# A nanobody against a Brenneria immunity protein

The target is the immunity protein of a contact-dependent growth inhibition system from Brenneria.

Target sequence: MFSRLIPLWAKSNKQKYSSVKTLIGVFFGPDYDIFGQDINEIMINYTSTVNDASRAILRDQLNALLDIQDDAELDSIMSELAENQFRPEPWGETWRSYLSKIKNYLV

Starting nanobody, numbered sequentially along the chain: QVQLQESGGGLVQAGGSLRLSCAASGNTSDIFAMGWYRQAPGKEREFVAGIIIIRIRYADSVKGRFTISRDNAKNTVYLQMNSLKPEDTAVYYCAAIELKDLPFYWGQGTQVTVSS

Backbone model:
């Protein structure tokens, strides 16, 4: 029973960015059409569905990802979180531009 | 922890109507979206209609012919399918999404066959 002794630096990417992983896996997952046809519609549904606390957690995780200056490092992390089920390129985005767009819906 | 039971499928002639039902049971208090997808043989599953707490959405191919509705007291969603075409032939799946952890739940599907 030592999980509460695990420092933040020991967390996996899936633990550090769990809200981002959930957004990508559910709202942008293979059955995303129920939420909308584009990033704008999907994010409007996301923000109207989740509470202020959940939005704040997601914003913090997006900020942490966007603070990563090395695009190759960001791409590696995002590829792990997406588990090959979502790619930003078919949507006309890079990972950085996609994350920046998502962040703009979170106030 | 959510179970979905579809009913109302069957064989119908083109131009006819069917009404599908999907009853949700189990821990249903956190369901915020319910809807219908369909899958024809050899094709990928495609969205048909959905209810999210603030809006209703339809696939373009069914607008004006299909109507989705929900009875919140029964945790049941309905799909009224009118002016059916052979192209509507598919297994129809009910879907529900829970707010907490956001898992998709799926029913077992109900066959709709539209004969020409």

All structures and binding outcomes here are computed predictions, not laboratory measurements.

## The CDR2 and CDR3 contact patches

What happens with glutamine in place of Ile52, in the binder's CDR2? The mutant underperforms the starting design in silico. Isoleucine rests against the target's Ile34, Phe35 and Asn45, whereas glutamine yields no reliable model of the complex. A polar amide probably suits this largely greasy patch poorly. The starting design remains the reference, the best design so far and the base for the next mutation.

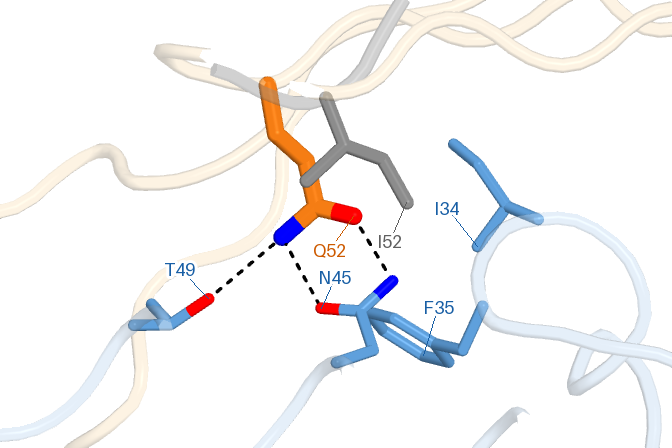
Glutamine (orange) in place of the binder's Ile52 (gray), with the target's Ile34, Phe35 and Asn45 in blue. These views use one predicted model apiece and draw its polar contacts as dashes; the text follows the consensus of the predictions, so the two can differ.

How about methionine in place of Leu102, in CDR3? This mutant outperforms the reference in silico and replaces it. Both side chains touch the target's Thr22, Val26 and Phe27, and the binder's Phe32 now reaches Phe27 too. Flexible, unbranched methionine may settle more comfortably onto the same hydrophobic surface.

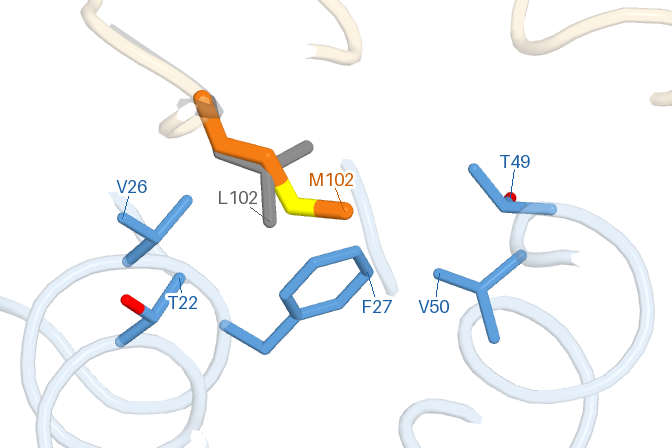
Methionine in place of Leu102, beside the target's Thr22, Val26 and Phe27.

What does phenylalanine do in place of Arg57, in CDR2? In silico it underperforms by a wide margin. In the reference, arginine hydrogen bonds to the backbone of the target's Asp33 and Ile34, lies against Gly36 and forms a salt bridge with Glu41. The mutant cannot be placed with confidence, plausibly because a phenyl ring offers neither charge nor hydrogen bond donors.

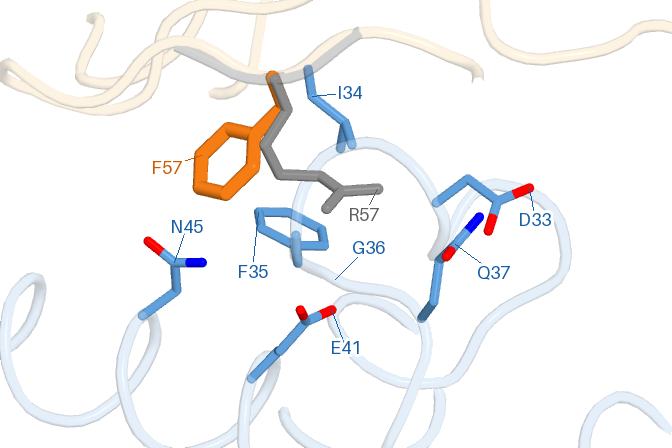
Phenylalanine in place of Arg57, laid onto the earlier design's pose, near the target's Asp33, Ile34, Gly36 and Glu41.

And alanine in place of Gly35 in CDR1, together with leucine in place of Phe104 in CDR3? The pair underperforms badly in silico. The glycine only grazes the target's Ile34, while the binder's ring sits against the target's Asp31 and Phe35; the mutant's position is uncertain. An added methyl might crowd the interface, or leucine might cover too little of it, but the effects cannot be separated.

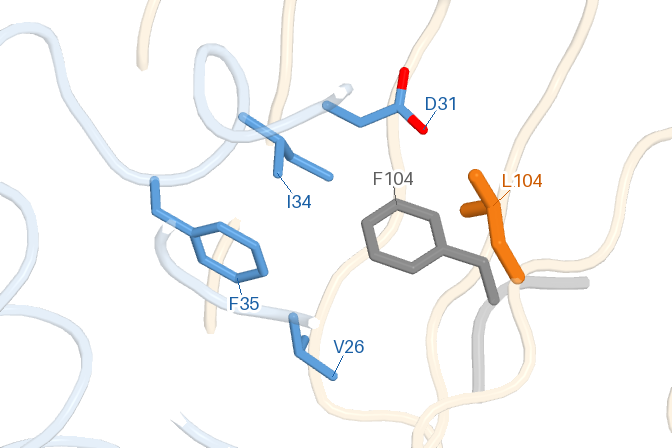
Leucine in place of Phe104, with the target's Val26, Asp31, Ile34 and Phe35.

How does methionine fare in place of the binder's Arg57? It greatly underperforms the reference in silico, with no dependable bound arrangement. Methionine is long and flexible, yet cannot reproduce arginine's bonds to the target's backbone or its pairing with Glu41. Taken with phenylalanine, this suggests that the polar tip is what matters.

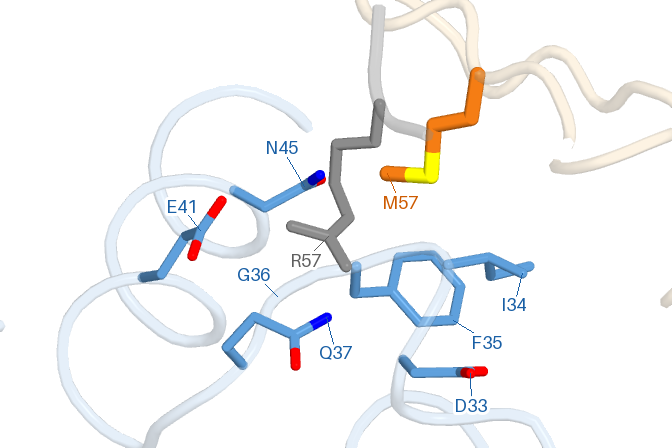
Methionine in place of Arg57, near the target's Asp33, Ile34, Gly36 and Glu41.

## Around the target's Thr49, Val26 and Ile34

What follows from arginine in place of Leu99 and lysine in place of Pro103, both in CDR3? The mutant outperforms in silico, and both mutations are carried forward. Leucine only brushes the target's Thr49, while arginine lies against it and hydrogen bonds to its backbone. Position 103 makes no lasting contact before or after, and the binder's Arg57 loses its bond to the target's Ile34. The new hydrogen bond is a tempting explanation, though removing proline could also reshape the loop.

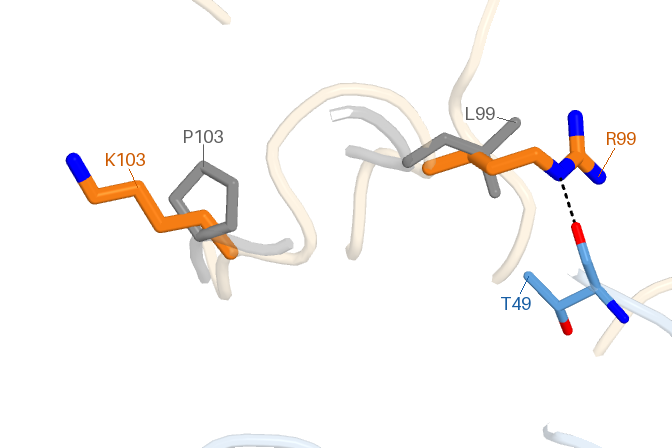
Arginine in place of Leu99 and lysine in place of Pro103, with the target's Thr49.

What about tryptophan in place of the binder's Phe104? It outperforms in silico and joins the reference. Tryptophan keeps phenylalanine's contacts with the target's Asp31, Ile34 and Phe35 and adds a hydrogen bond to the backbone of Val26. The gain belongs to this mutation alone, probably because indole combines a broad aromatic face with an NH donor.

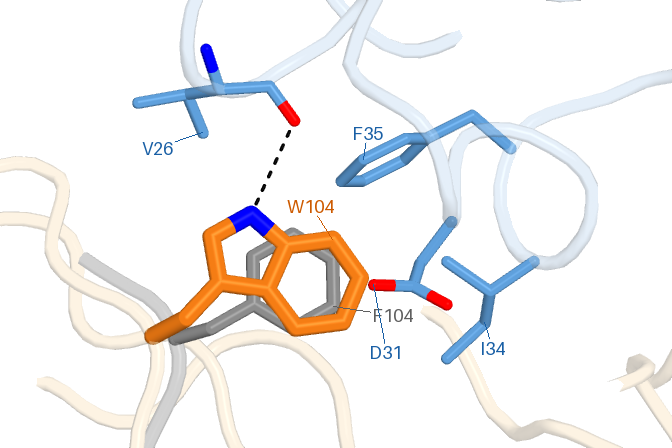
Tryptophan in place of Phe104, among the target's Val26, Asp31, Ile34 and Phe35.

Where does valine in place of Ile52 lead, alongside serine in place of Glu98 in CDR3? In silico the combination outperforms, so it becomes the reference. Valine meets the same target residues as isoleucine (Ile34, Phe35 and Asn45), and neither residue at 98 touches the target consistently. Elsewhere, the binder's Ile97 loses its packing against Ile34, as does its Arg99 against Thr49. The contacts do not explain this improvement, and neither mutation can claim it alone.

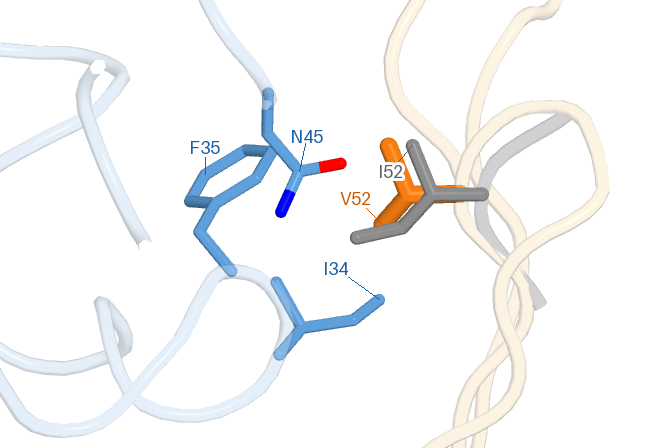
Valine in place of Ile52, beside the target's Ile34, Phe35 and Asn45.

What if CDR3 carries glutamate in place of Arg99 and phenylalanine in place of Met102? This mutant underperforms sharply in silico. Glutamate hardly reaches the target's Thr49 and cannot donate arginine's backbone hydrogen bond. Phenylalanine keeps the contacts with the target's Thr22, Val26 and Phe27 and adds Val50.

Meanwhile the binder's Trp104 loses both its bond and its packing to Val26, and its Ile53 leaves the target's Ser48, although its Arg55 gains contact with Asn45. The rigid ring may displace Trp104, or the negative charge may suit this acidic site poorly.

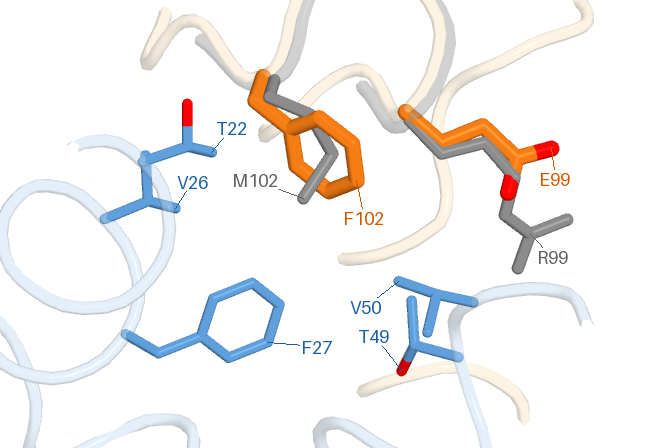
Phenylalanine in place of Met102 and glutamate in place of Arg99, with the target's Thr22, Val26, Phe27, Thr49 and Val50.

## The target's Asp33 to Gly36 stretch and the neighboring helix

What is the effect of lysine in place of the binder's Arg57? The mutant underperforms in silico. Lysine still lies against the target's Gly36, but the hydrogen bond to the Asp33 backbone disappears. Positive charge alone seems insufficient, and all the substitutions tried here point to the reach and bonding geometry of arginine's guanidinium group.

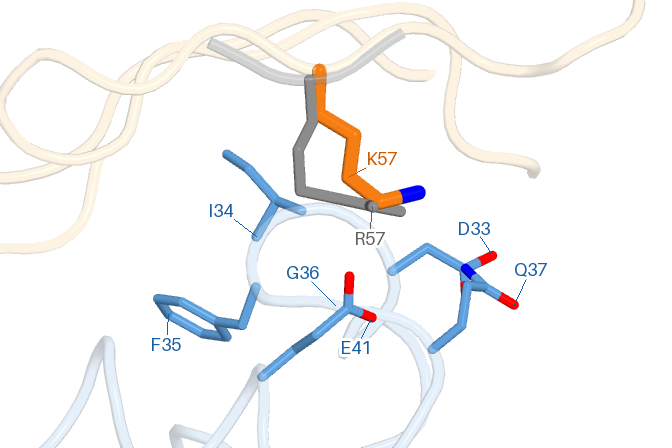
Lysine in place of Arg57, near the target's Asp33 and Gly36.

How does the binder respond to asparagine in place of Arg55 in CDR2 and histidine in place of Ile97 in CDR3? It underperforms heavily in silico. In the reference, Arg55 skims the target's Ile44 and Asn45, and Ile97 leans on Phe35; no trustworthy complex emerges for the mutant. A polar ring may be unwelcome beside Phe35, though the loss of arginine could contribute.

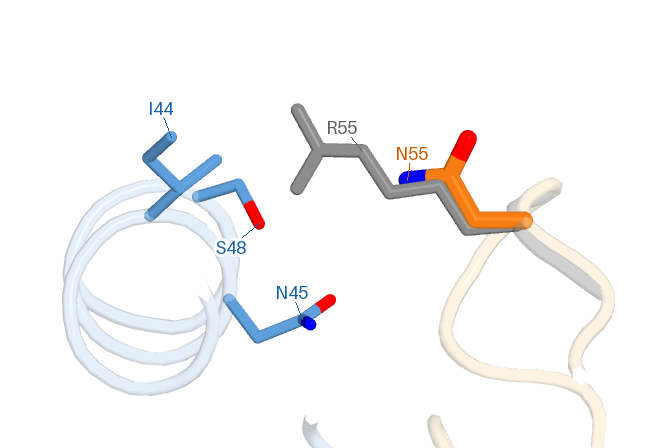
Asparagine in place of Arg55, laid onto the earlier design's pose, with the target's Ile44, Asn45 and Ser48.

And leucine in place of Phe32, in CDR1? In silico this single mutation underperforms by a long way. Phenylalanine spans the target's Phe27, Phe35 and Thr49, while leucine keeps only Thr49. The binder's Trp104 also stops packing against Val26 and Phe35, and its Ile53 shifts from Ser48 to Thr49. A regained salt bridge between the binder's Arg57 and the target's Glu41 does not make up the difference. The ring at 32 appears to organize an aromatic cluster that leucine is too small to sustain.

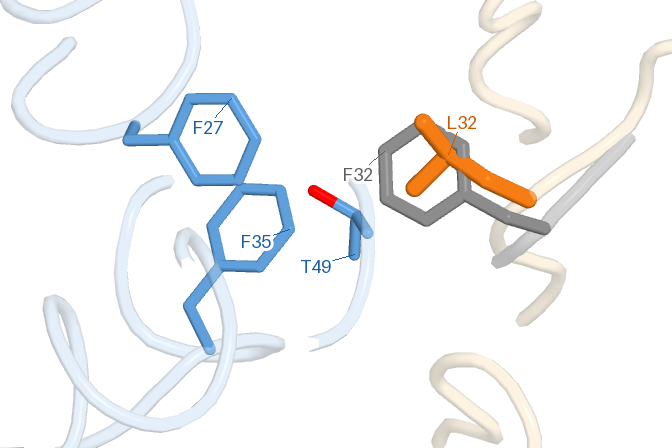
Leucine in place of Phe32, beside the target's Phe27, Phe35 and Thr49.

What comes of histidine in place of Ile53, in CDR2? The mutant roughly matches the reference in silico, and isoleucine stays. Histidine retains the contact with the target's Ser48 and adds packing and a hydrogen bond to Thr49. The extra contacts bring no clear benefit, perhaps because the new bond merely replaces one with water.

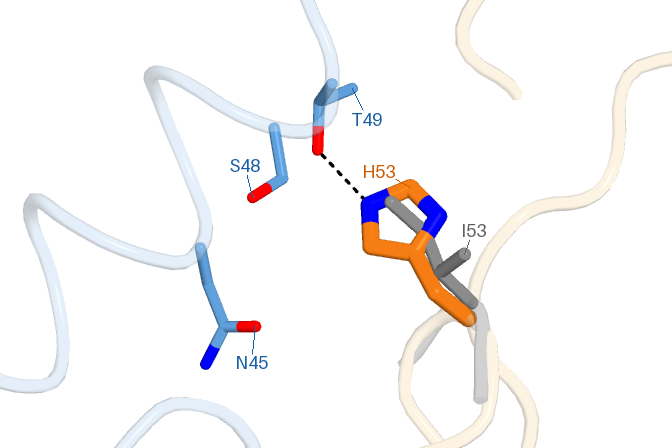
Histidine in place of Ile53, with the target's Asn45, Ser48 and Thr49.

What happens to CDR3 with threonine in place of Arg99 and arginine in place of Trp104? The mutant severely underperforms in silico, and its placement on the target is unresolved. It gives up the side chains that bond to the backbone of the target's Thr49 and Val26, including the indole that covers Val26, Asp31, Ile34 and Phe35. Burying a charge at 104 is probably costly, and threonine may be too short at 99; either could be responsible.

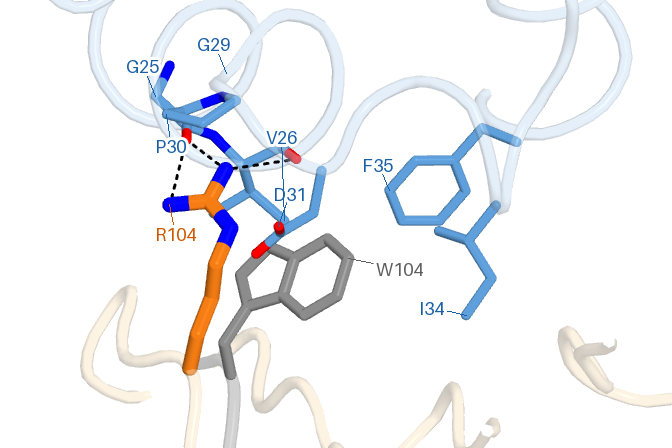
Arginine in place of Trp104, among the target's Val26, Asp31, Ile34 and Phe35.

How about leucine in place of the binder's Val52, with glutamate in place of Arg99? Together they underperform in silico. Leucine keeps the target's Ile34 and Phe35 but loses Asn45, and glutamate rests on Thr49 without the backbone bond. CDR2's contacts shift as well: its Ile54 meets the target's Asn45, its Arg55 pairs with Glu41, and its Ile53 leaves Ser48. Both mutants with glutamate at 99 fall behind, which hints that it fits poorly, but it is never tested alone.

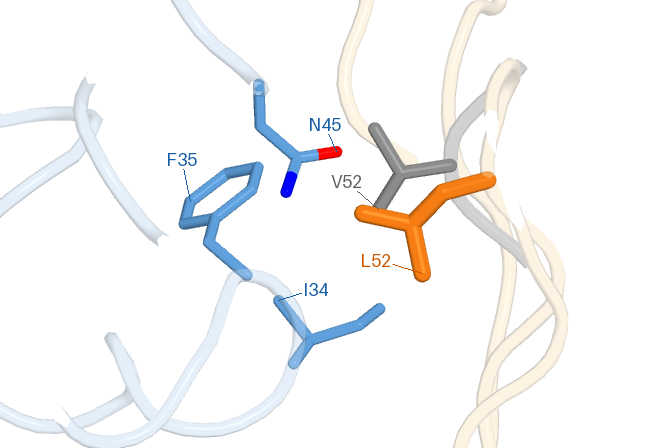
Leucine in place of Val52, beside the target's Ile34, Phe35 and Asn45.

What do serine in place of Arg55 and asparagine in place of Ile97 do to the binder? In silico it underperforms by a large margin. Serine, like arginine, has only a glancing contact with the target's Asn45. Asparagine gives up isoleucine's hold on Phe35 and just grazes Val26.

The binder's Tyr37 and Trp104 also lose their backbone bonds to the target's Ile34 and Val26, respectively, and its Ile53 leaves Ser48. A polar residue at 97 may unsettle the core, although both mutants that suggest this also remove Arg55.

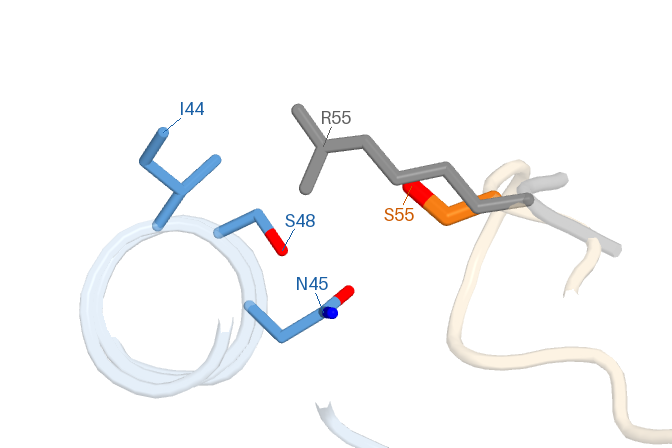
Serine in place of Arg55, near the target's Ile44, Asn45 and Ser48.

## The whole interface

The best design carries valine in place of Ile52, serine in place of Glu98, arginine in place of Leu99, methionine in place of Leu102, lysine in place of Pro103 and tryptophan in place of Phe104. It far outperforms the starting nanobody in silico, and its interface is predicted with confidence.

Final sequence: QVQLQESGGGLVQAGGSLRLSCAASGNTSDIFAMGWYRQAPGKEREFVAGIVIIRIRYADSVKGRFTISRDNAKNTVYLQMNSLKPEDTAVYYCAAISRKDMKWYWGQGTQVTVSS

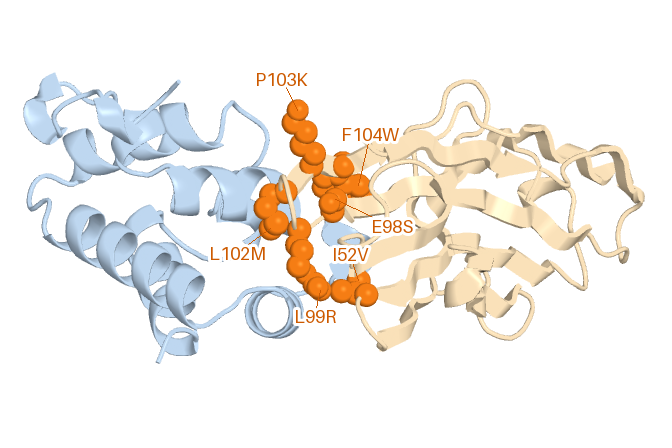
The final complex, with the target in pale blue, the binder in pale orange and the side chains that differ from the start as orange spheres.

What, then, does this target want? The predictions favor a close hydrophobic fit over its Val26, Phe27, Ile34 and Phe35. On the binder, that means an aromatic ring at 32, tryptophan at 104, methionine at 102, valine or isoleucine at 52, and probably isoleucine at 97.

Around that core, they favor donors that reach the target's backbone: Arg57 to Asp33, Trp104 to Val26 and, less certainly, Arg99 to Thr49. The binder's framework also takes part, though it is never varied: Tyr37, Arg45 and Trp106 gather around the target's Asp31, and the binder's Phe47 covers the target's Asp33 and Ile34. Binder position 53 accepts either isoleucine or histidine.

The predictions argue against replacing the binder's Arg57, even with lysine, shrinking its Phe32, or making position 52 polar. On the weaker evidence of paired mutations, they also disfavor glutamate at 99, leucine or arginine at 104, and polar residues at 97 combined with the loss of Arg55.